# Mutating a nanobody against a TPP-binding domain

A tyrosine, set between a proline and a glycine in a lysine-flanked loop, marked the binding site on this archaeal protein, which contains a thiamine pyrophosphate (TPP) enzyme N-terminal TPP-binding domain.

Target: MNKLDLTDYDIIVGVPCSKFKNILDYSNCIIVTREDEGVALAVGAYLSGKKPLVFVQSSGFMNTLDILTSLCKPYGIKIPLLISLRTKPEHHEFCGMITEDLLKLLRLVEGKDYFLVRE

Starting nanobody: EVQLVESGGGLVQAGGSLRLSCAASGSIFDGVLAGWYRQAPGKQRVVVASINVLGIAQYSNSVKGRFTISRDNAKNTVYLQMNSLKPEDTAVYYCWLESRFSPDYWGQGTQVTVSS

Here is the predicted structure of the unmutated complex.
Amino acid sequence: MNKLDLTDYDIIVGVPCSKFKNILDYSNCIIVTREDEGVALAVGAYLSGKKPLVFVQSSGFMNTLDILTSLCKPYGIKIPLLISLRTKPEHHEFCGMITEDLLKLLRLVEGKDYFLVRE
Amino acid sequence: EVQLVESGGGLVQAGGSLRLSCAASGSIFDGVLAGWYRQAPGKQRVVVASINVLGIAQYSNSVKGRFTISRDNAKNTVYLQMNSLKPEDTAVYYCWLESRFSPDYWGQGTQVTVSS
């Protein structure tokens, strides 16, 4: 499994989550209001030849599915994701439980296409 | 079914150049992302360069500025022009293809050896 190395990325963009506190320095990140907005910005960076990373929590990952399936996959645009798996509070529980199954259905590979922060 | 056939590897002196080719055969080329990985002895296979269907390339930091990836969709071929070669570029280079709906395809690899 490949280890996340933040120095591999030119642009780091996303929506903050407390589980990223010891991983990211937000002063070096672009903060957006929606997770799919973060992916769209990362697509723009990718198209300019830069290497993006997008950070989202598992509930926010759900709103990226359209852009990932309709734009990224069909055109071979690789947007690495840093995903915090959240099952609390209880309204996040189901979403957190199915996130890994969805990543598998999208044929994304941990350590290559995404990185998980568990708990 | 797609088969990837690599060519252009070999032995070259440091500072020299090589051009790797990867031809897709057996079916219509439908790769949305194509590229090259390399594996040095005792190390993990790592990405070197990739190019998508729109012609957008990505490079590892160790090769940026020295290597150029390109694709010719009419010939179903992906190229890696390797300039200013260094001994640390010595590895088996693998052609790789990601399609929309099929599993990834891999070539069998071609050896590149850069002598000092």

All structures and binding effects here were predicted by computation, not measured. Numbering is sequential along each chain, without an antibody scheme.

The nanobody's CDR1 and CDR2 loops met the target's Pro74, Tyr75 and Gly76. CDR2 also reached Tyr46 and Lys51, while CDR3 faced Lys73, Lys78 and Arg107. Each variant was compared with the parent sequence, the best design up to that point. Below, mutated positions belong to the nanobody and their contact partners to the target.

## V32I and R100L

Val32 in CDR1 lay against Pro74 and Gly76. Arg100 in CDR3 touched Pro74 and hydrogen-bonded to its backbone. The variant's predicted grip tightened, and it became the parent sequence.

Ile32 kept Gly76, while Leu100 rested on Lys73 and made a backbone hydrogen bond to Arg107. Removing a positive charge beside these basic residues may have helped, though neither mutation was tested alone.

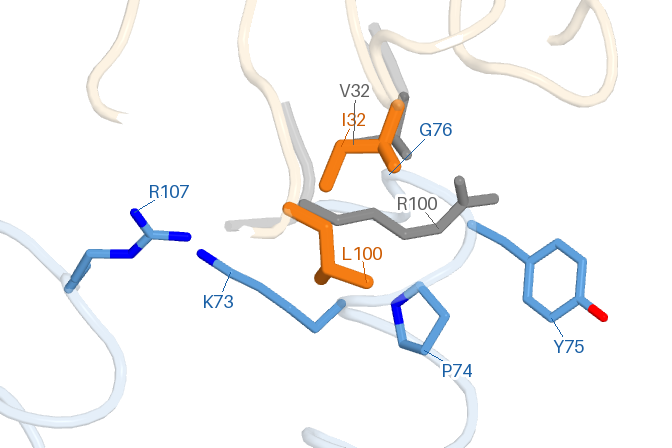
V32I and R100L near Lys73, Pro74, Gly76 and Arg107, with old side chains gray, new ones orange and target residues blue. Throughout, dashed lines are the polar contacts of just the one model drawn; the description keeps to bonds found in a majority of the models.

## Q58I, F101D and D104E

Gln58 in CDR2 touched Tyr46 and bonded to the Lys50 backbone. In CDR3, Phe101 grazed Arg107 and Asp104 grazed Lys112. Predicted engagement intensified, and all three mutations were carried forward.

Ile58 fitted against Tyr46, Gly49 and Lys51, and Glu104 formed a salt bridge with Lys112, while Asp101 remained marginal. Broader nonpolar contact and glutamate's longer reach probably outweighed the lost hydrogen bonds, including one from the nanobody's Ser102 to Arg107.

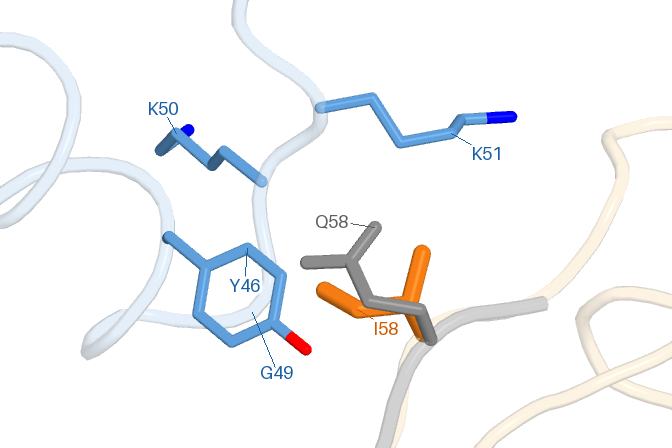
Q58I with Tyr46, Gly49, Lys50 and Lys51.

## S50A, Y59R and D101E

In CDR2, Ser50 brushed Tyr46 and the Tyr59 backbone bonded to Lys51. Asp101 skimmed Arg107. Modelled binding deteriorated sharply, so the parent stayed.

Glu101 gained a backbone bond to Arg107, but Ala50 and Arg59 had no stable partners, and the nanobody's Ile58 lost Gly49 and Lys51. An arginine near Lys51 may have pushed this edge away.

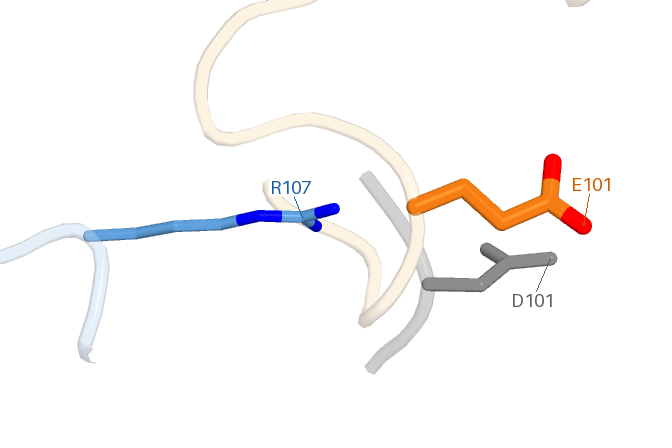
D101E with Arg107.

## I32L, L33R and N52L

Ile32 touched Lys73 and Gly76, and its neighbour Leu33 touched Gly76 and Lys78. Asn52 in CDR2 sat on Gly76 and bonded to the Tyr75 backbone. The predicted effect was much weaker binding, and the variant was dropped.

No reliable pose emerged. Leucine cannot make asparagine's side-chain hydrogen bonds, and Arg33 would bring positive charge toward Lys78, so either could have contributed.

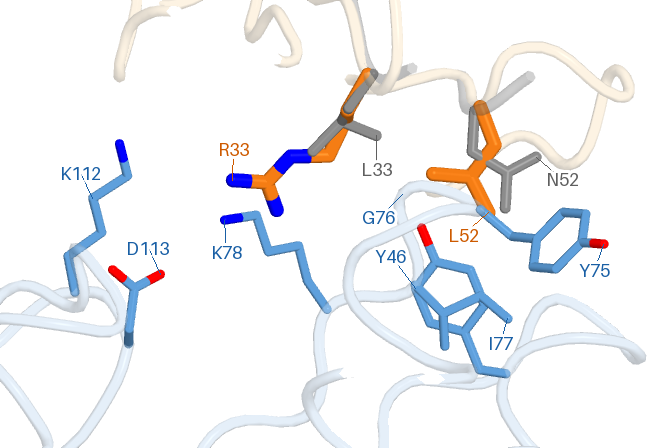
L33R and N52L overlaid on the parent's pose, near Tyr75, Gly76 and Lys78.

## F29S, I56T and A57Q

Phe29 in CDR1 had no lasting contact. In CDR2, Ile56 leaned on Tyr46 and Leu47, and Ala57 grazed Gly49. These mutations seemed to help predicted binding and entered the parent sequence.

Thr56, branched like isoleucine, kept both partners. Ser29 stayed clear and Gln57 remained peripheral, so the contacts did not explain the gain.

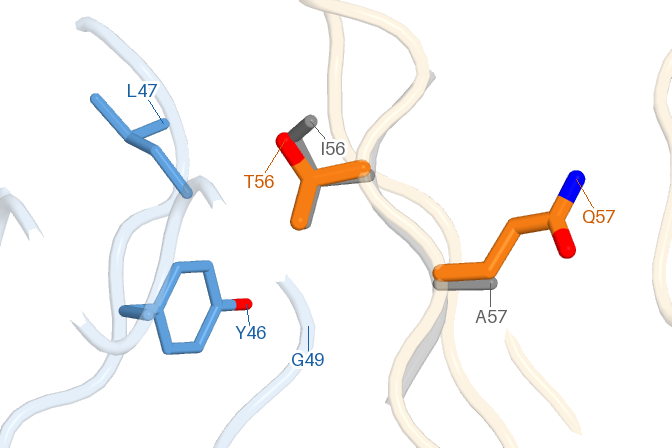
I56T and A57Q with Tyr46, Leu47 and Gly49.

## I32Y and S102R

Ile32 rested on Lys73 and Gly76, while Ser102 in CDR3 only brushed Arg107. The computed grip loosened, and neither mutation was kept.

Tyr32 made no consistent contact, suggesting that its ring fitted poorly against this loop. Arg102 stayed at the fringe of Arg107, where its like charge may have added a penalty.

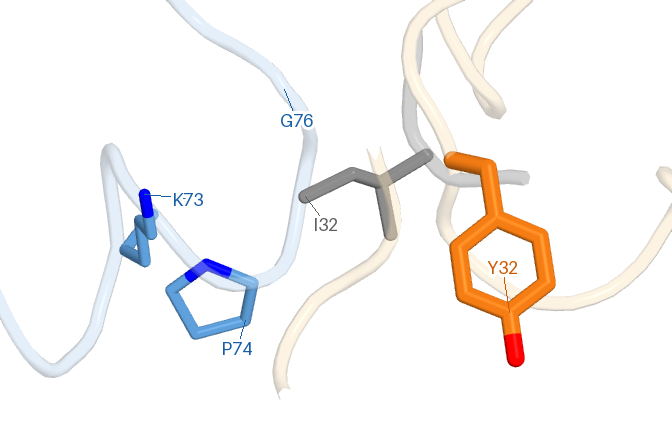
I32Y with Lys73, Pro74 and Gly76.

## L33Y, D101E and S102P

Leu33 lay on Lys78, and Asp101 and Ser102 both skimmed Arg107. Predicted engagement waned, leaving the parent in place.

Tyr33 still met Lys78 and Pro102 settled against Arg107, but Glu101 drifted away. Aromatic bulk or a proline-stiffened CDR3 might have been responsible, though the contacts gave no clear answer.

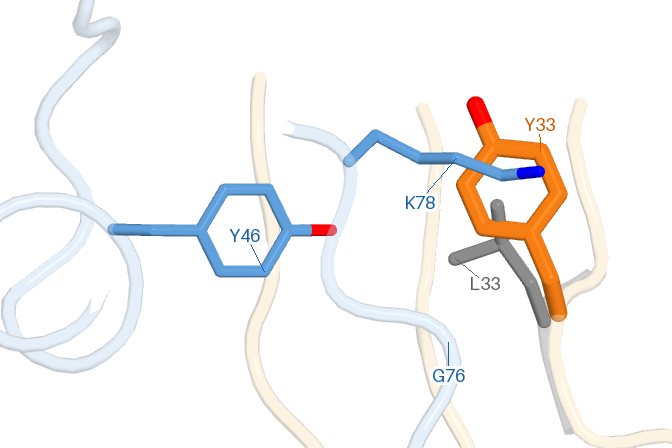
L33Y with Tyr46, Gly76 and Lys78.

## N52L and L54Y

Asn52 bonded to the backbone of both Tyr75 and Gly76, and Leu54 in CDR2 covered Tyr75. Modelled binding deteriorated severely, and the pair was discarded.

As with the earlier Leu52 variant, the nanobody could not be placed with confidence. That pointed to the asparagine's hydrogen bonds, although Tyr54 could also have crowded Tyr75.

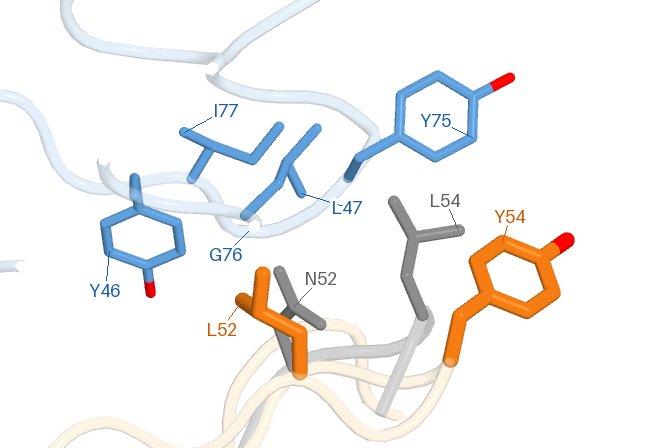
N52L and L54Y overlaid on the parent's pose, near Tyr75 and Gly76.

## L33I and I58D

Leu33 contacted Lys78, while Ile58 spanned Tyr46, Gly49 and Lys51. The expected effect was weaker binding, so the parent was retained.

Ile33 touched Gly76 and Lys78. Asp58 kept Tyr46 and formed a salt bridge with Lys51, but lost Gly49, and the hydrogen bond from the nanobody's Asn61 to Lys51 disappeared. An exposed ion pair may have been poor compensation, since charged groups pay to shed water.

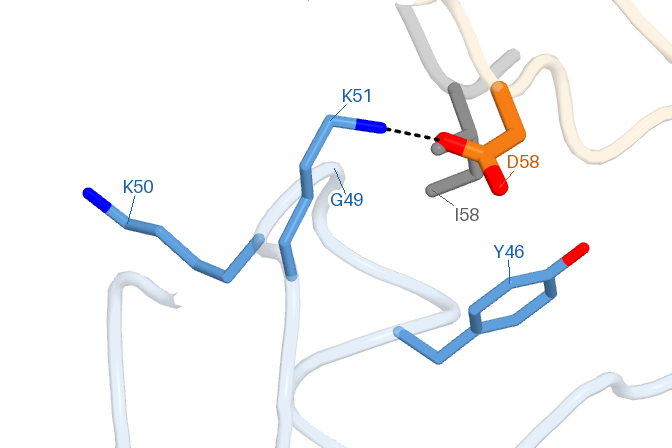
I58D with Tyr46, Gly49 and Lys51.

## L54Y, I58M and Y59D

Leu54 covered Tyr75, Ile58 lay across Tyr46, Gly49 and Lys51, and the Tyr59 backbone held Lys51. This combination seemed to hurt predicted binding badly and was set aside.

The pose was too uncertain to read contacts from. Tyr54 had now appeared in two such variants, but altering two neighbours beside Lys51 was also a plausible cause.

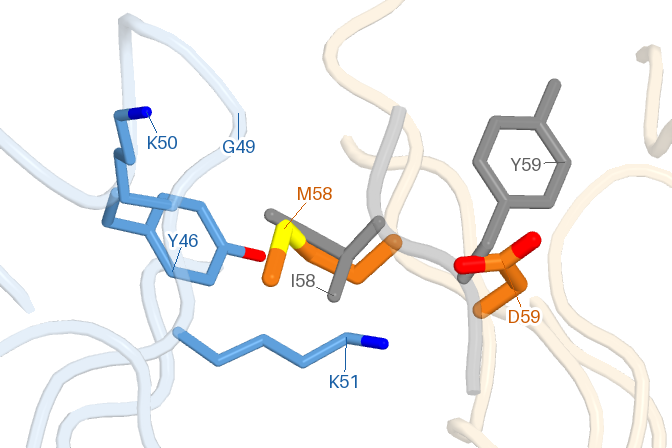
I58M and Y59D with Tyr46, Gly49 and Lys51.

## L33M, L54I and D101Y

Leu33 touched Lys78, Leu54 touched Tyr75, and Asp101 grazed Arg107. The predicted grip loosened greatly, and the parent stood.

Met33 reached Gly76 as well as Lys78, Ile54 stayed on Tyr75, and Tyr101 found no partner. Losing a negative charge near Arg107 may have mattered, but the contacts hardly accounted for so large a drop.

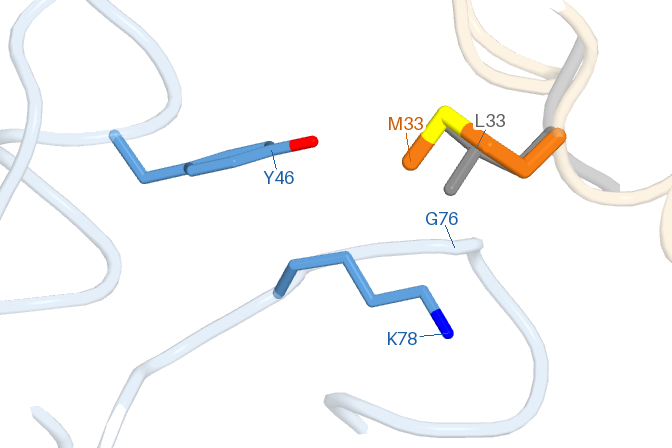
L33M with Tyr46, Gly76 and Lys78.

## I32T, I58T and E98D

Ile32 met Lys73 and Gly76, and Ile58 met Tyr46, Gly49 and Lys51. Glu98 in CDR3 formed salt bridges with both Lys73 and Lys78. Computed engagement waned steeply, and the variant was rejected.

Thr32 touched only Pro74, Thr58 only Tyr46, and Asp98 paired only with Lys73. All three side chains had shrunk, and aspartate was probably too short to serve both lysines.

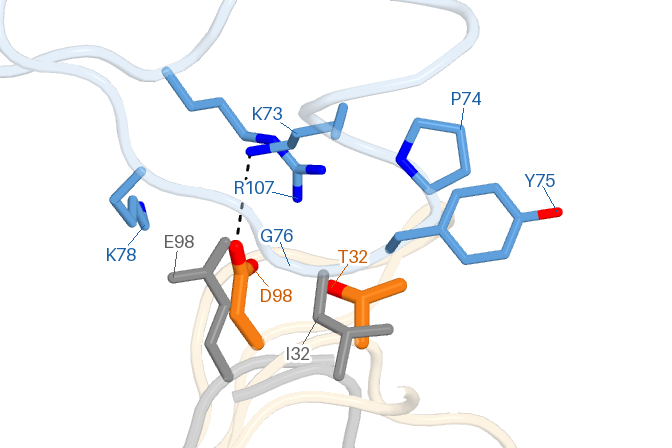
I32T and E98D with Lys73, Pro74, Gly76 and Lys78.

## L33Q, Y59W and E98D

Leu33 rested on Lys78, the Tyr59 backbone bonded to Lys51, and Glu98 linked Lys73 and Lys78. Predicted binding deteriorated markedly, so nothing was carried forward.

No dependable pose was found. A polar Gln33 and a shorter Asp98 may together have undermined the hold on Lys78, although Trp59 could not be excluded.

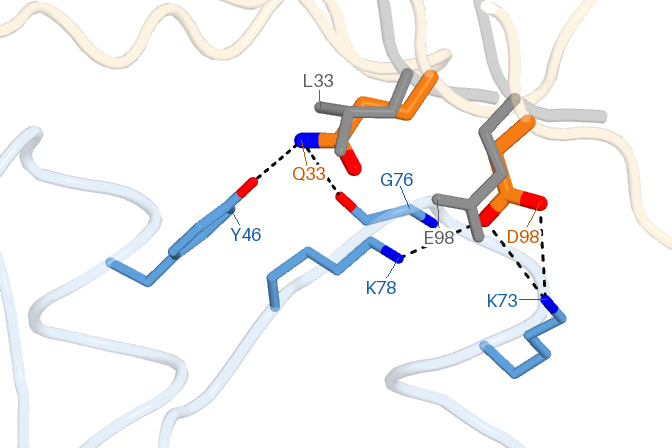
L33Q and E98D with Lys73, Gly76 and Lys78.

## N52K, Q57T and I58M

Asn52 bonded to the Tyr75 and Gly76 backbone, Gln57 brushed Gly49, and Ile58 touched Tyr46, Gly49 and Lys51. The computed effect was far weaker binding, and the parent remained.

The nanobody's placement was again uncertain, as in every variant that replaced Asn52. Lysine can donate hydrogen bonds, but its length and charge probably suited this close backbone contact poorly.

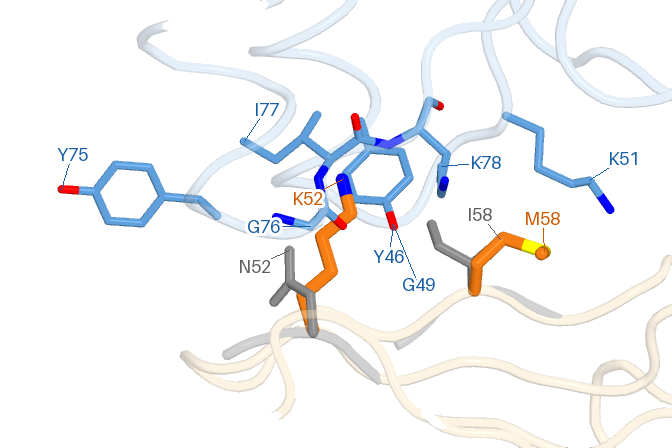
N52K and I58M overlaid on the parent's pose, near Tyr46, Lys51, Tyr75 and Gly76.

## L33M, S50L and T56D

Leu33 lay on Lys78, Ser50 grazed Tyr46, and Thr56 touched Tyr46 and Leu47. The set seemed to hurt modelled binding substantially and was not adopted.

Met33 again added Gly76, but Leu50 had no stable contact and Asp56 lost Leu47. Despite new contacts elsewhere, the nanobody's Ile58 left Tyr46 and Gly49. Extra bulk at 50 or charge at 56 may have displaced CDR2 from this nonpolar patch.

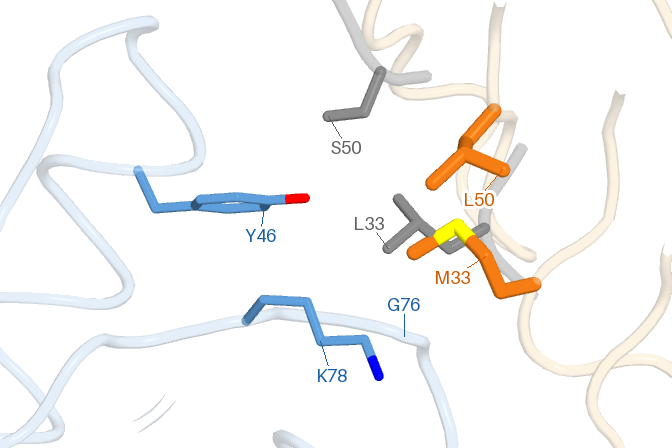
L33M and S50L with Tyr46, Gly76 and Lys78.

## I28T, G31A and P103T

Ile28 and Gly31 in CDR1 and Pro103 in CDR3 had no lasting target contacts. The predicted grip tightened, and all three mutations were kept.

The new residues made no steady contacts either, but their neighbours shifted. The nanobody's Leu100 gained Pro74, Ser102 hydrogen-bonded to Lys73, and the backbone bond to Arg107 passed from Leu100 to Asp101. Removing the proline may have let CDR3 settle differently, though that mutation was not isolated.

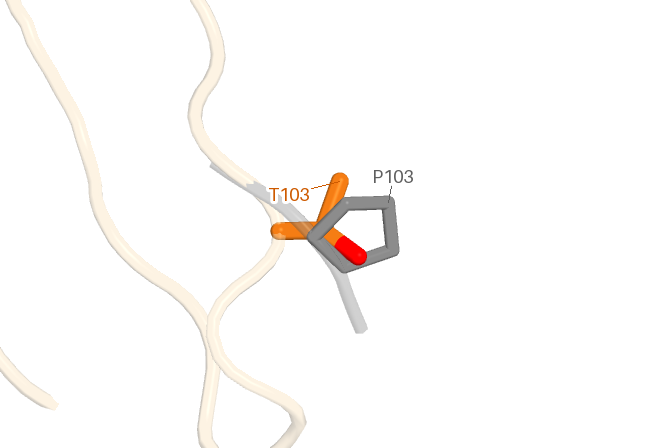
P103T, with no target residue close enough to be drawn.

## What the predictions favor

That last variant was the best overall, with a confidently modelled interface and far better predicted binding than the start. It carried I28T, F29S, G31A, V32I, I56T, A57Q, Q58I, R100L, F101D, P103T and D104E.

Final nanobody: EVQLVESGGGLVQAGGSLRLSCAASGSTSDAILAGWYRQAPGKQRVVVASINVLGTQIYSNSVKGRFTISRDNAKNTVYLQMNSLKPEDTAVYYCWLESLDSTEYWGQGTQVTVSS

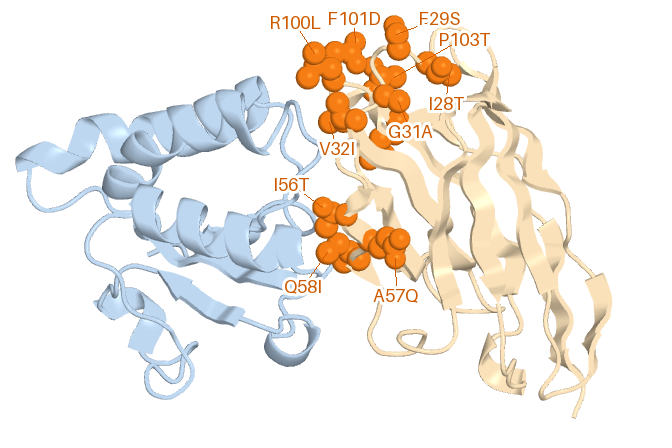
The final complex, with the target pale blue, the nanobody pale orange and side chains that differ from the start as orange spheres.

Because mutations came in groups, these preferences are inferences. Around the target's Tyr75 loop, the predictions favored the nanobody's Asn52 for backbone hydrogen bonds, surrounded by aliphatic Ile32, Leu33, Val53 and Leu54. Near the target's Tyr46, Leu47 and Lys51, they favored a small Ser50, an uncharged branched residue at 56, Ile58, and retaining Tyr59 and Asn61.

Against the target's basic residues, they favored glutamates long enough to reach: Glu98 for Lys73 and Lys78, and Glu104 for Lys112. Leu100, Asp101 and Ser102 completed this CDR3 surface along Lys73, Pro74 and Arg107.

The predictions argued against replacing Asn52, shortening Glu98, placing aromatic rings at 32, 33 or 54, putting acids at 56 or 58, and adding positive charge opposite this lysine-rich site.